Researcher: The target is autophagy-related protein 101 from Coemansia, possibly just one domain of it: MERKVVTQTLELERRFVEPVVKSVLHTILFHRYFGNVSPRDNYILSSITYTSVDNVDVLSAVDEKVEELMQNLSSTSDSKSQISLYFTETKPRRAWFSKSEEEICWEEWIINVQSKVQQTDREANQLQINAENQAKKAIFHVIQEMDKSKEHIPLIANSQTNPFPYHISVAPVSGLWSLMIKRAIRPGGIP

The starting design is a minibinder of 63 residues: MKKKKKKKKSSLFILLLKARVKILLGYWEKIKKSSGDLDDDSDIASPLLAQIVKLLSLLSDYE

Predicted structure:
Amino acid sequence: MERKVVTQTLELERRFVEPVVKSVLHTILFHRYFGNVSPRDNYILSSITYTSVDNVDVLSAVDEKVEELMQNLSSTSDSKSQISLYFTETKPRRAWFSKSEEEICWEEWIINVQSKVQQTDREANQLQINAENQAKKAIFHVIQEMDKSKEHIPLIANSQTNPFPYHISVAPVSGLWSLMIKRAIRPGGIP
Amino acid sequence: MKKKKKKKKSSLFILLLKARVKILLGYWEKIKKSSGDLDDDSDIASPLLAQIVKLLSLLSDYE
């Protein structure tokens, strides 16, 4: 019916952004992969574990987009960016004169990243503890949100559509305005 | 040497596997209600049920 949108914000020292964002994206993908796959356990930040789909295409897709996210974040100053993961289905657009198809988003996960550059060595330990806490909270939040509802999830029309198509999108470097325009163009939403 | 049963698993990892079982069972029930009388051997049902069984087996090994 209505598409589901979940937004969360992570405030992390830059060196923790990549592992924490990967953990969140893989958790989302693992719990929306409705086929028979092997789970792969992963360990980050000394104390955090998450589970991913053990599939090279999924691993590569996440790696590529998180690398793109890291390229948008300054290594010398605090900076912000956004990465989103959304799930779609293709429906025929059977207007009375057309055989066109449209891709409809039924669930979107938006991660706002506020990257911090480390100030002192004393802050390094506190920033790692903060990153561990945020990763735990974000992973748990994914599970809670997914447990709340299933009515928006499309029925599988045939076995060839498993898994559901997904897309990962990174905000452009050119700033907040470009991000706002990108969200306004997304299918299935009216800005 | 076999290391399957000596590996400690964090409570978060176990929770993630339990959450997937719950989500898959919920989606399976939705499909059954909406698509009529699917059997366990269908192209849609079989991968879901196989995944649930695999996860339950892993959980039994870790707990």

Where do they meet?

Modeller: The binder's first helix lies across target Phe30, His31, Phe34, Phe140, Ile143 and Met146, and reaches the target loop from Lys150 to Ile156. Binder Arg20 hydrogen-bonds to the backbone of target Phe30, Tyr33 and Gly35. The second helix meets target Phe34, the stretch from Asn36 to Pro39, and Ile156. All structures and binding changes here are computed predictions, unconfirmed by measurement.

Researcher: Call the best design so far the template. Binder Phe13, in the first helix, rests against target Asp41 and Thr51. With F13N, would the binder be predicted to hold on more firmly?

Modeller: No, about as firmly as before, so the template stays. Asn13 touches and hydrogen-bonds to target Thr49, which may make up for losing the ring's packing.

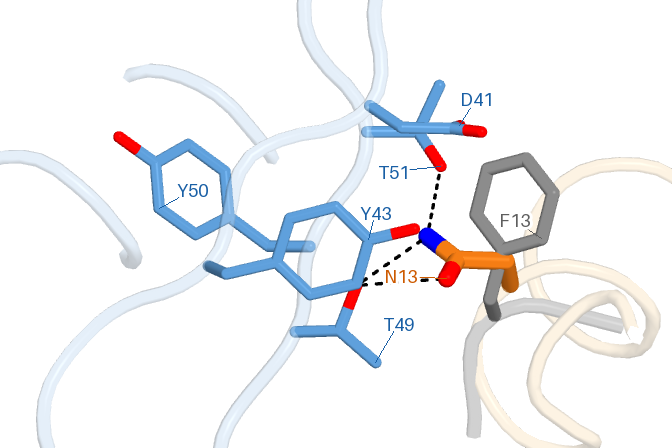
F13N near target Asp41, Thr49 and Thr51, with the old side chain gray, the new one orange and target residues blue. Only one of the repeated predictions is pictured each time, with dashes for its possible hydrogen bonds; the discussion ignores those that don't recur across predictions.

Researcher: Would F13D, replacing that same ring beside target Asp41 and Thr51, strengthen the modelled grip?

Modeller: No, it weakens the predicted grip. Asp13 also bonds to target Thr49, while binder Leu58 loses touch with target Pro39. Since the similarly shaped asparagine is tolerated, the likely trouble is a negative charge near target Asp41.

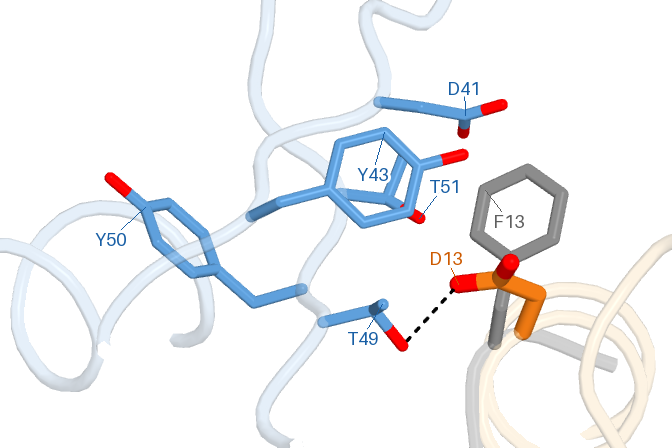
F13D beside target Asp41, Thr49 and Thr51.

Researcher: Binder Ile23, in the first helix, sits against target His31 and Met146. How should I23K rank against the template?

Modeller: Below it in predicted binding. The lysine cannot be placed with confidence, so its contacts are unknown. A charged, flexible chain is plausibly a poor substitute for a compact hydrophobic one here.

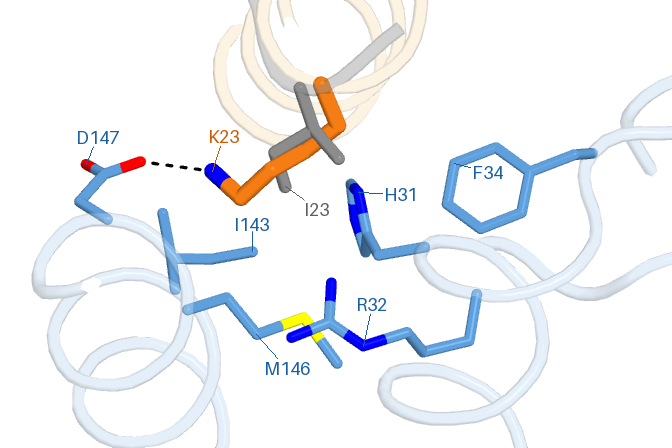
I23K among target His31, Phe34 and Met146.

Researcher: Binder Lys9, in a loop, forms a salt bridge with target Asp41. Imagine a design differing only by K9Y. How would its affinity compare?

Modeller: Its expected affinity is lower. Tyr9 only grazes target Asp41, and losing the charge pairing probably accounts for the drop.

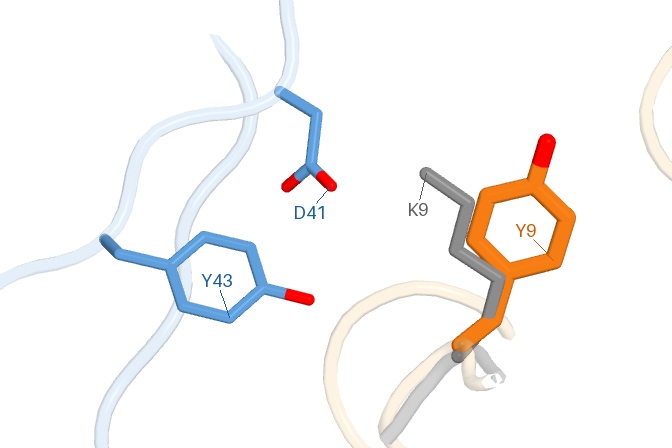
K9Y beside target Asp41 and Tyr43.

Researcher: Binder Leu16, in the first helix, contacts target His31, Tyr50, Thr51, Ile139 and Ile143, and its backbone hydrogen-bonds to that histidine. What's the verdict on L16A?

Modeller: Favorable: predicted binding is stronger, and this design becomes the template. Ala16 rests on target Phe30. Binder Ile23, Tyr27 and Leu55 gain packing against target Lys150, Pro154 and Pro39, respectively, though binder Ala19 leaves target Ile143 and binder Lys54 loses its bond to target Asn36. The smaller side chain may let the helices settle better.

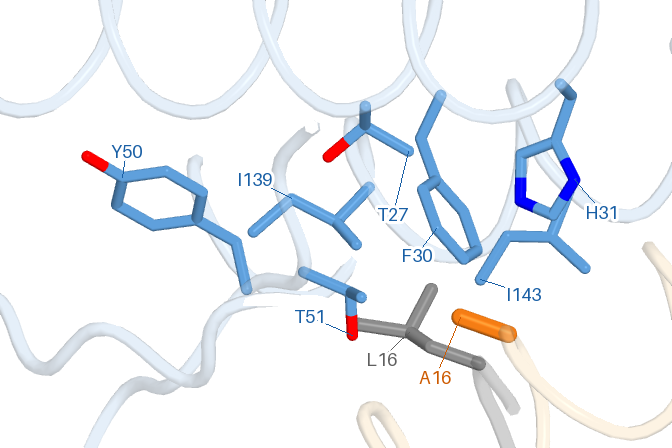
L16A among target Phe30, His31, Tyr50, Thr51, Ile139 and Ile143.

Researcher: Back to binder Lys9 and its salt bridge with target Asp41. Would K9R give a firmer hold?

Modeller: No, the computed hold is about the same, and lysine stays. Arginine preserves the bridge, suggesting that positive charge matters more than the exact shape.

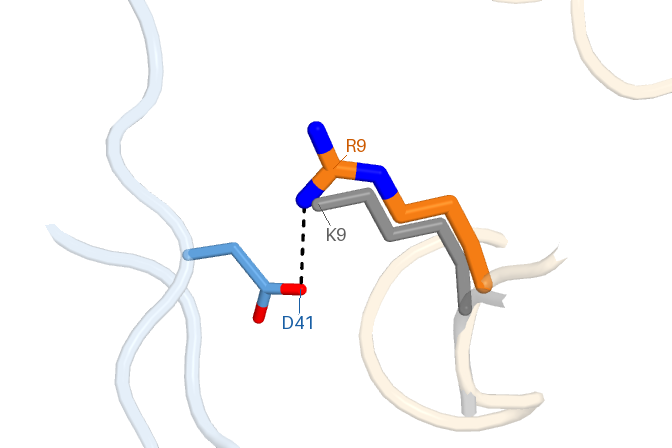
K9R beside target Asp41.

Researcher: Binder Ala16 now lies against target Phe30. Would A16S strengthen the grip?

Modeller: No, predicted binding stays roughly where it was, so alanine remains. Ser16 still meets target Phe30, although binder Gln51 stops packing against target Asn36. Serine seems close enough in size to fit the same space.

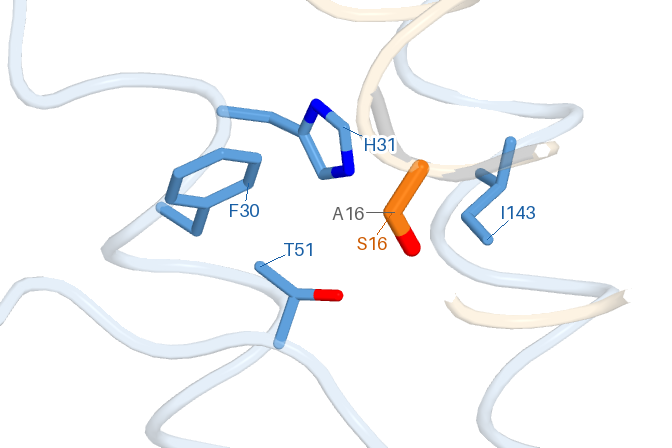
A16S near target Phe30, His31, Thr51 and Ile143.

Researcher: And where does A16G rank, replacing the methyl group that meets target Phe30?

Modeller: Below the template in modelled binding. Gly16 only brushes target Phe30, His31 and Thr51. Binder Gln51 trades its packing with target Asn36 and its bond to the Val37 backbone for bonds to the target backbone at Phe34 and Gly35. Glycine offers little packing and tends to loosen helices, so this position apparently suits a small side chain better than none.

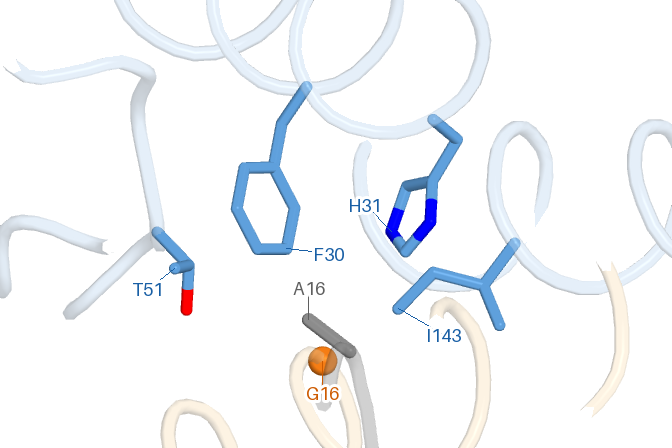
A16G near target Phe30, His31 and Thr51.

Researcher: Binder Leu24, in the first helix, leans on target Phe34. If only L24Y is applied, how does affinity compare?

Modeller: It is predicted to be far lower. Tyr24 keeps that contact and adds a hydrogen bond to the backbone of target Tyr33, so the contacts don't explain the loss. Perhaps the larger ring is hard to accommodate.

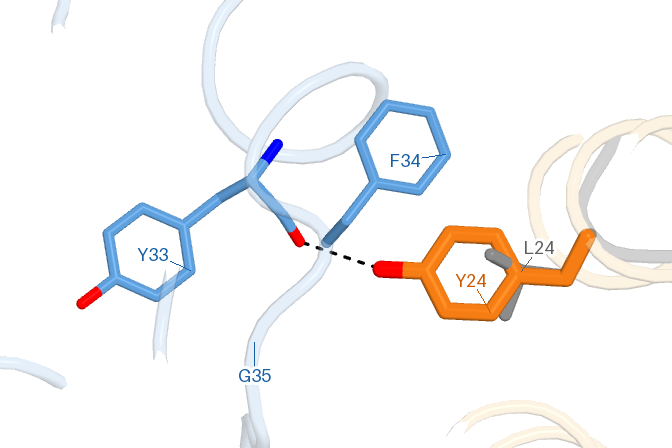
L24Y beside target Tyr33, Phe34 and Gly35.

Researcher: Binder Lys30, further along that helix, bonds to the backbone of target Glu151 and Ile153 and touches target Leu155. What's the verdict on K30Q?

Modeller: Indifferent: no real change in predicted binding, and lysine stays. Gln30 bonds to the backbone of target Lys150 and Glu151. Binder Ala16 and Tyr27 lose packing with target Phe30 and Pro154, respectively. A neutral hydrogen-bond donor seems able to serve this loop too.

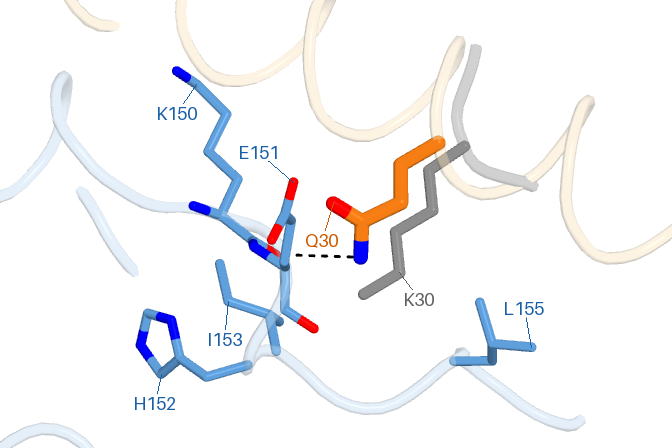
K30Q near target Lys150, Glu151, Ile153 and Leu155.

Researcher: Binder Lys8 sits in a loop, with no lasting target contact. Would the binder hold more firmly with K8L?

Modeller: No, it is expected to hold about as firmly, so the swap is not kept. Leu8 finds no steady partner either, which probably explains that. Binder Ile44 also loses contact with target Ile156.

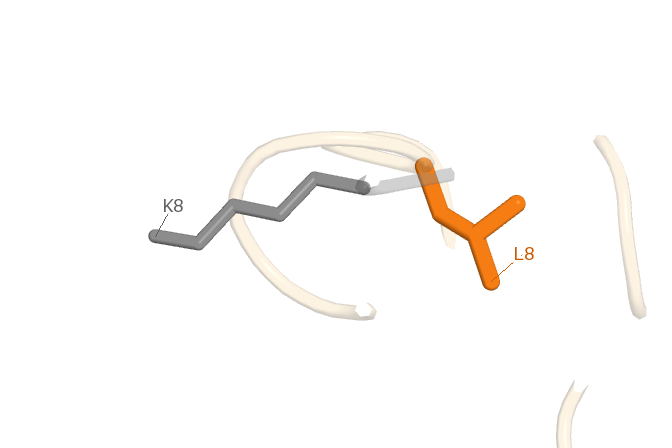
K8L, with no target residue close enough to show.

Researcher: In this template, binder Ile23 nestles among target His31, Phe34, Met146 and Lys150. Would I23A tighten the grip?

Modeller: No, it greatly weakens the predicted grip. Ala23 scarcely reaches target Lys150, and binder Ala16 and Tyr27 come away from target Phe30 and Phe34, respectively. Binder Lys30 gains a bond to the backbone of target Lys150. Together with I23K, this suggests that the position needs hydrophobic bulk.

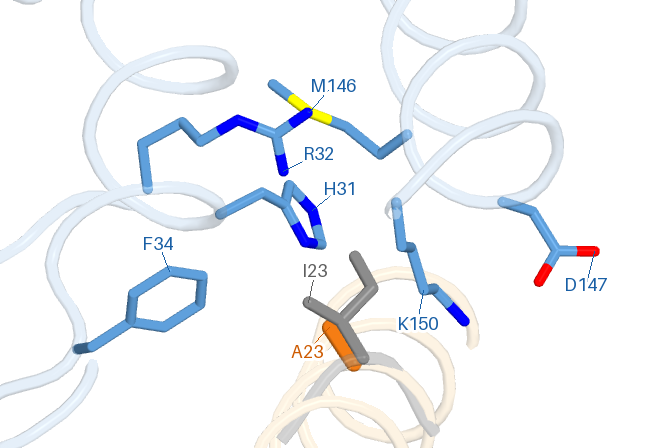
I23A among target His31, Phe34, Met146 and Lys150.

Researcher: Binder Tyr27, in the first helix, contacts target Phe34, Ile153, Pro154 and Ile156, hydrogen-bonding to the backbone of the last two. How should Y27Q rank?

Modeller: Above the template in predicted binding, so it is carried forward with L16A. Gln27 lies against target Phe34 and Ile156 without those bonds. The backbone of binder Ala16 now bonds to target His31, and binder Ile44 and Leu48 gain contact with target Ala157 and Ile156, respectively. Binder Lys30 leaves target Leu155, and binder Gln51 loses its bond to the backbone of target Val37. A slimmer side chain may let the second helix approach the target loop.

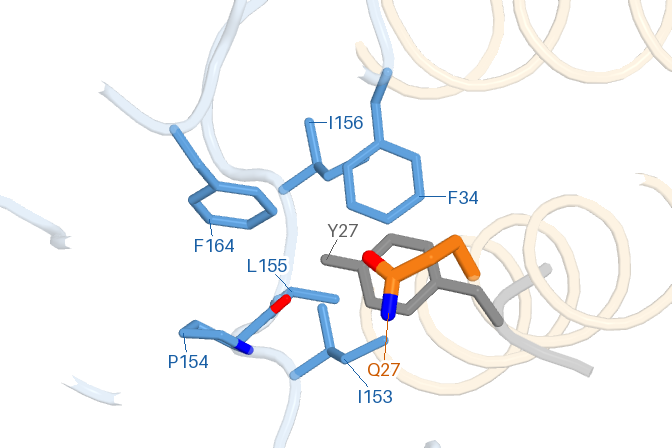
Y27Q among target Phe34, Ile153, Pro154 and Ile156.

Researcher: Binder Asp40, in the second helix, has no steady partner on the target. How would affinity compare with D40N as the only change?

Modeller: Computed affinity is comparable, and the template stands. Asn40 makes no lasting contact either, so this charge appears to matter little.

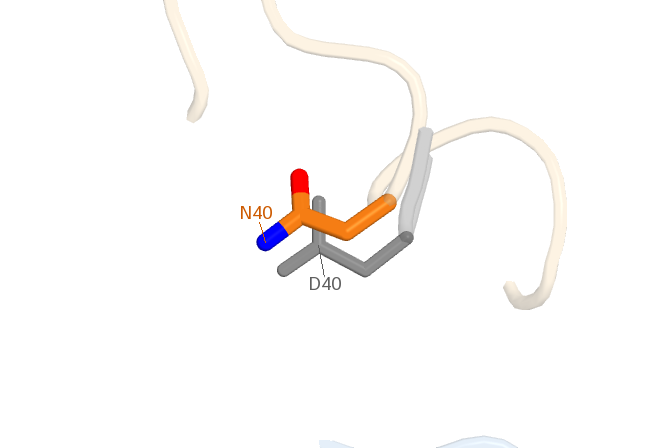
D40N, with no target residue near enough to draw.

Researcher: Binder Lys6, in a loop, likewise lacks a stable target contact. What's the verdict on K6R?

Modeller: No real change in predicted binding, so lysine stays. Arg6 keeps the charge and also fails to engage the target, presumably leaving the interface as it was.

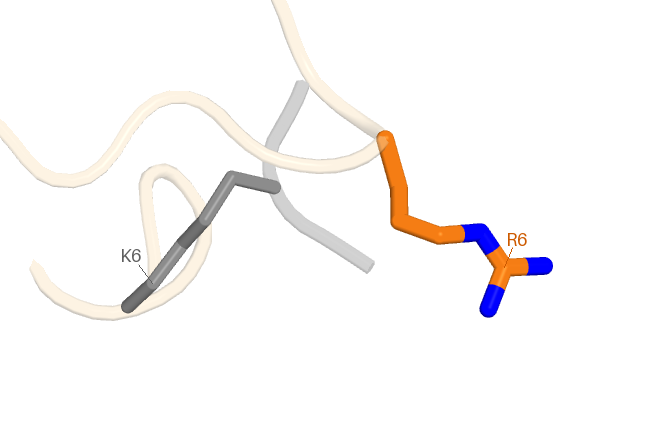
K6R, with no target residue within drawing range.

Researcher: Binder Lys30 still bonds to the backbone of target Glu151 and Ile153. With K30R, would the hold be firmer?

Modeller: No, the modelled hold is much as before, and the template is unchanged. Arg30 bonds to the backbone of target Ile153 and, along with binder Ile31, touches target Leu155. Binder Gln27 gains bonds to the backbone of target Pro154 and Ile156 but leaves target Phe34, while binder Ile23 leaves target Met146. The gains and losses may cancel.

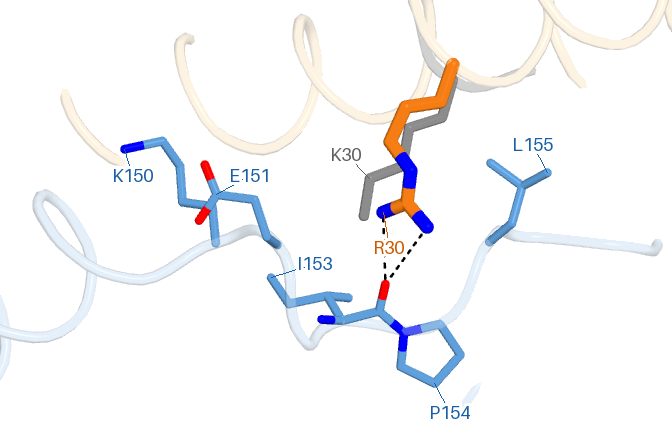
K30R near target Glu151, Ile153 and Leu155.

Researcher: Binder Pro47, in the second helix, makes no consistent target contact. Would P47W strengthen the grip?

Modeller: No, the predicted grip weakens. Trp47 lies against target Phe34, Gly35 and Ser159, bonding to target Asn36 and the Ser159 backbone. Binder Gln27 gains bonds to the backbone of target Pro154 and Ile156, and binder Lys30 meets target Leu155. However, binder Gln27 loses its packing, and Gln51 its hydrogen bond, with target Phe34, and binder Leu48 leaves target Ile156. The large ring may displace contacts more useful than those it adds.

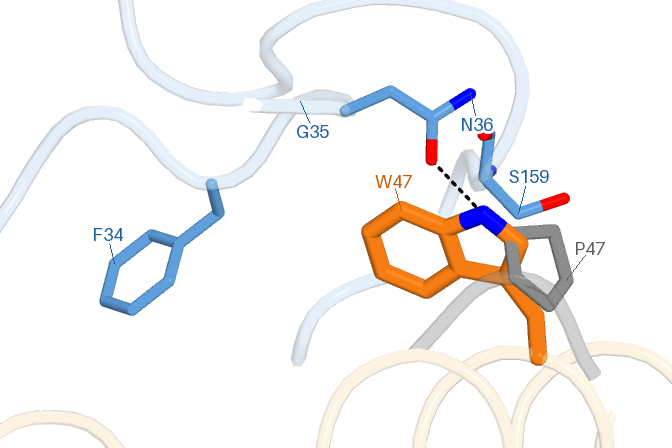
P47W beside target Phe34, Gly35, Asn36 and Ser159.

Researcher: Which design is best overall?

Modeller: L16A+Y27Q, which ranks far above the start in predicted binding and has a confidently modelled interface. Its sequence is: MKKKKKKKKSSLFILALKARVKILLGQWEKIKKSSGDLDDDSDIASPLLAQIVKLLSLLSDYE

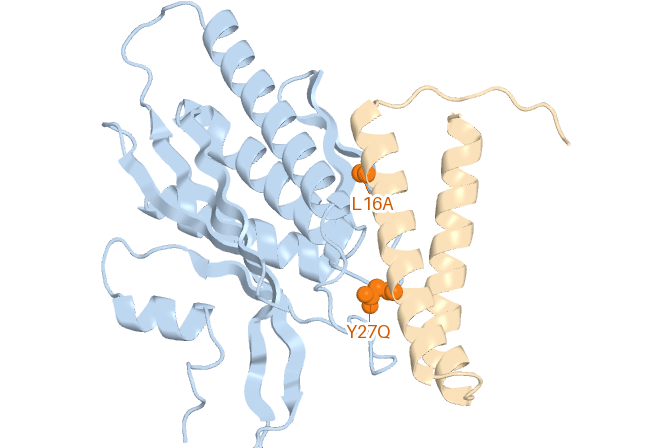
The final complex, with the target pale blue, the binder pale orange and the side chains changed by L16A+Y27Q as orange spheres.

Researcher: What does this target want from a binder?

Modeller: Along the binder's first helix, the predictions favor a small side chain at 16, alanine or serine, against target Phe30, and glutamine over tyrosine at 27, between target Phe34 and Ile156. They favor keeping hydrophobic Ile23 and Leu24 beside target Phe34, a positive charge at binder position 9 for target Asp41, and a hydrogen-bond donor at 30 for the target loop's backbone. Binder Arg20 anchors to the target backbone, while binder Ile44, Leu48, Gln51, Leu55 and Leu58 supply second-helix contacts, though no swap tests these.

The predictions argue against aspartate at binder position 13, tyrosine at 9 or 24, glycine at 16, lysine or alanine at 23, and tryptophan at 47. They seem to reward how well both helices fit the target more than how much any single side chain touches.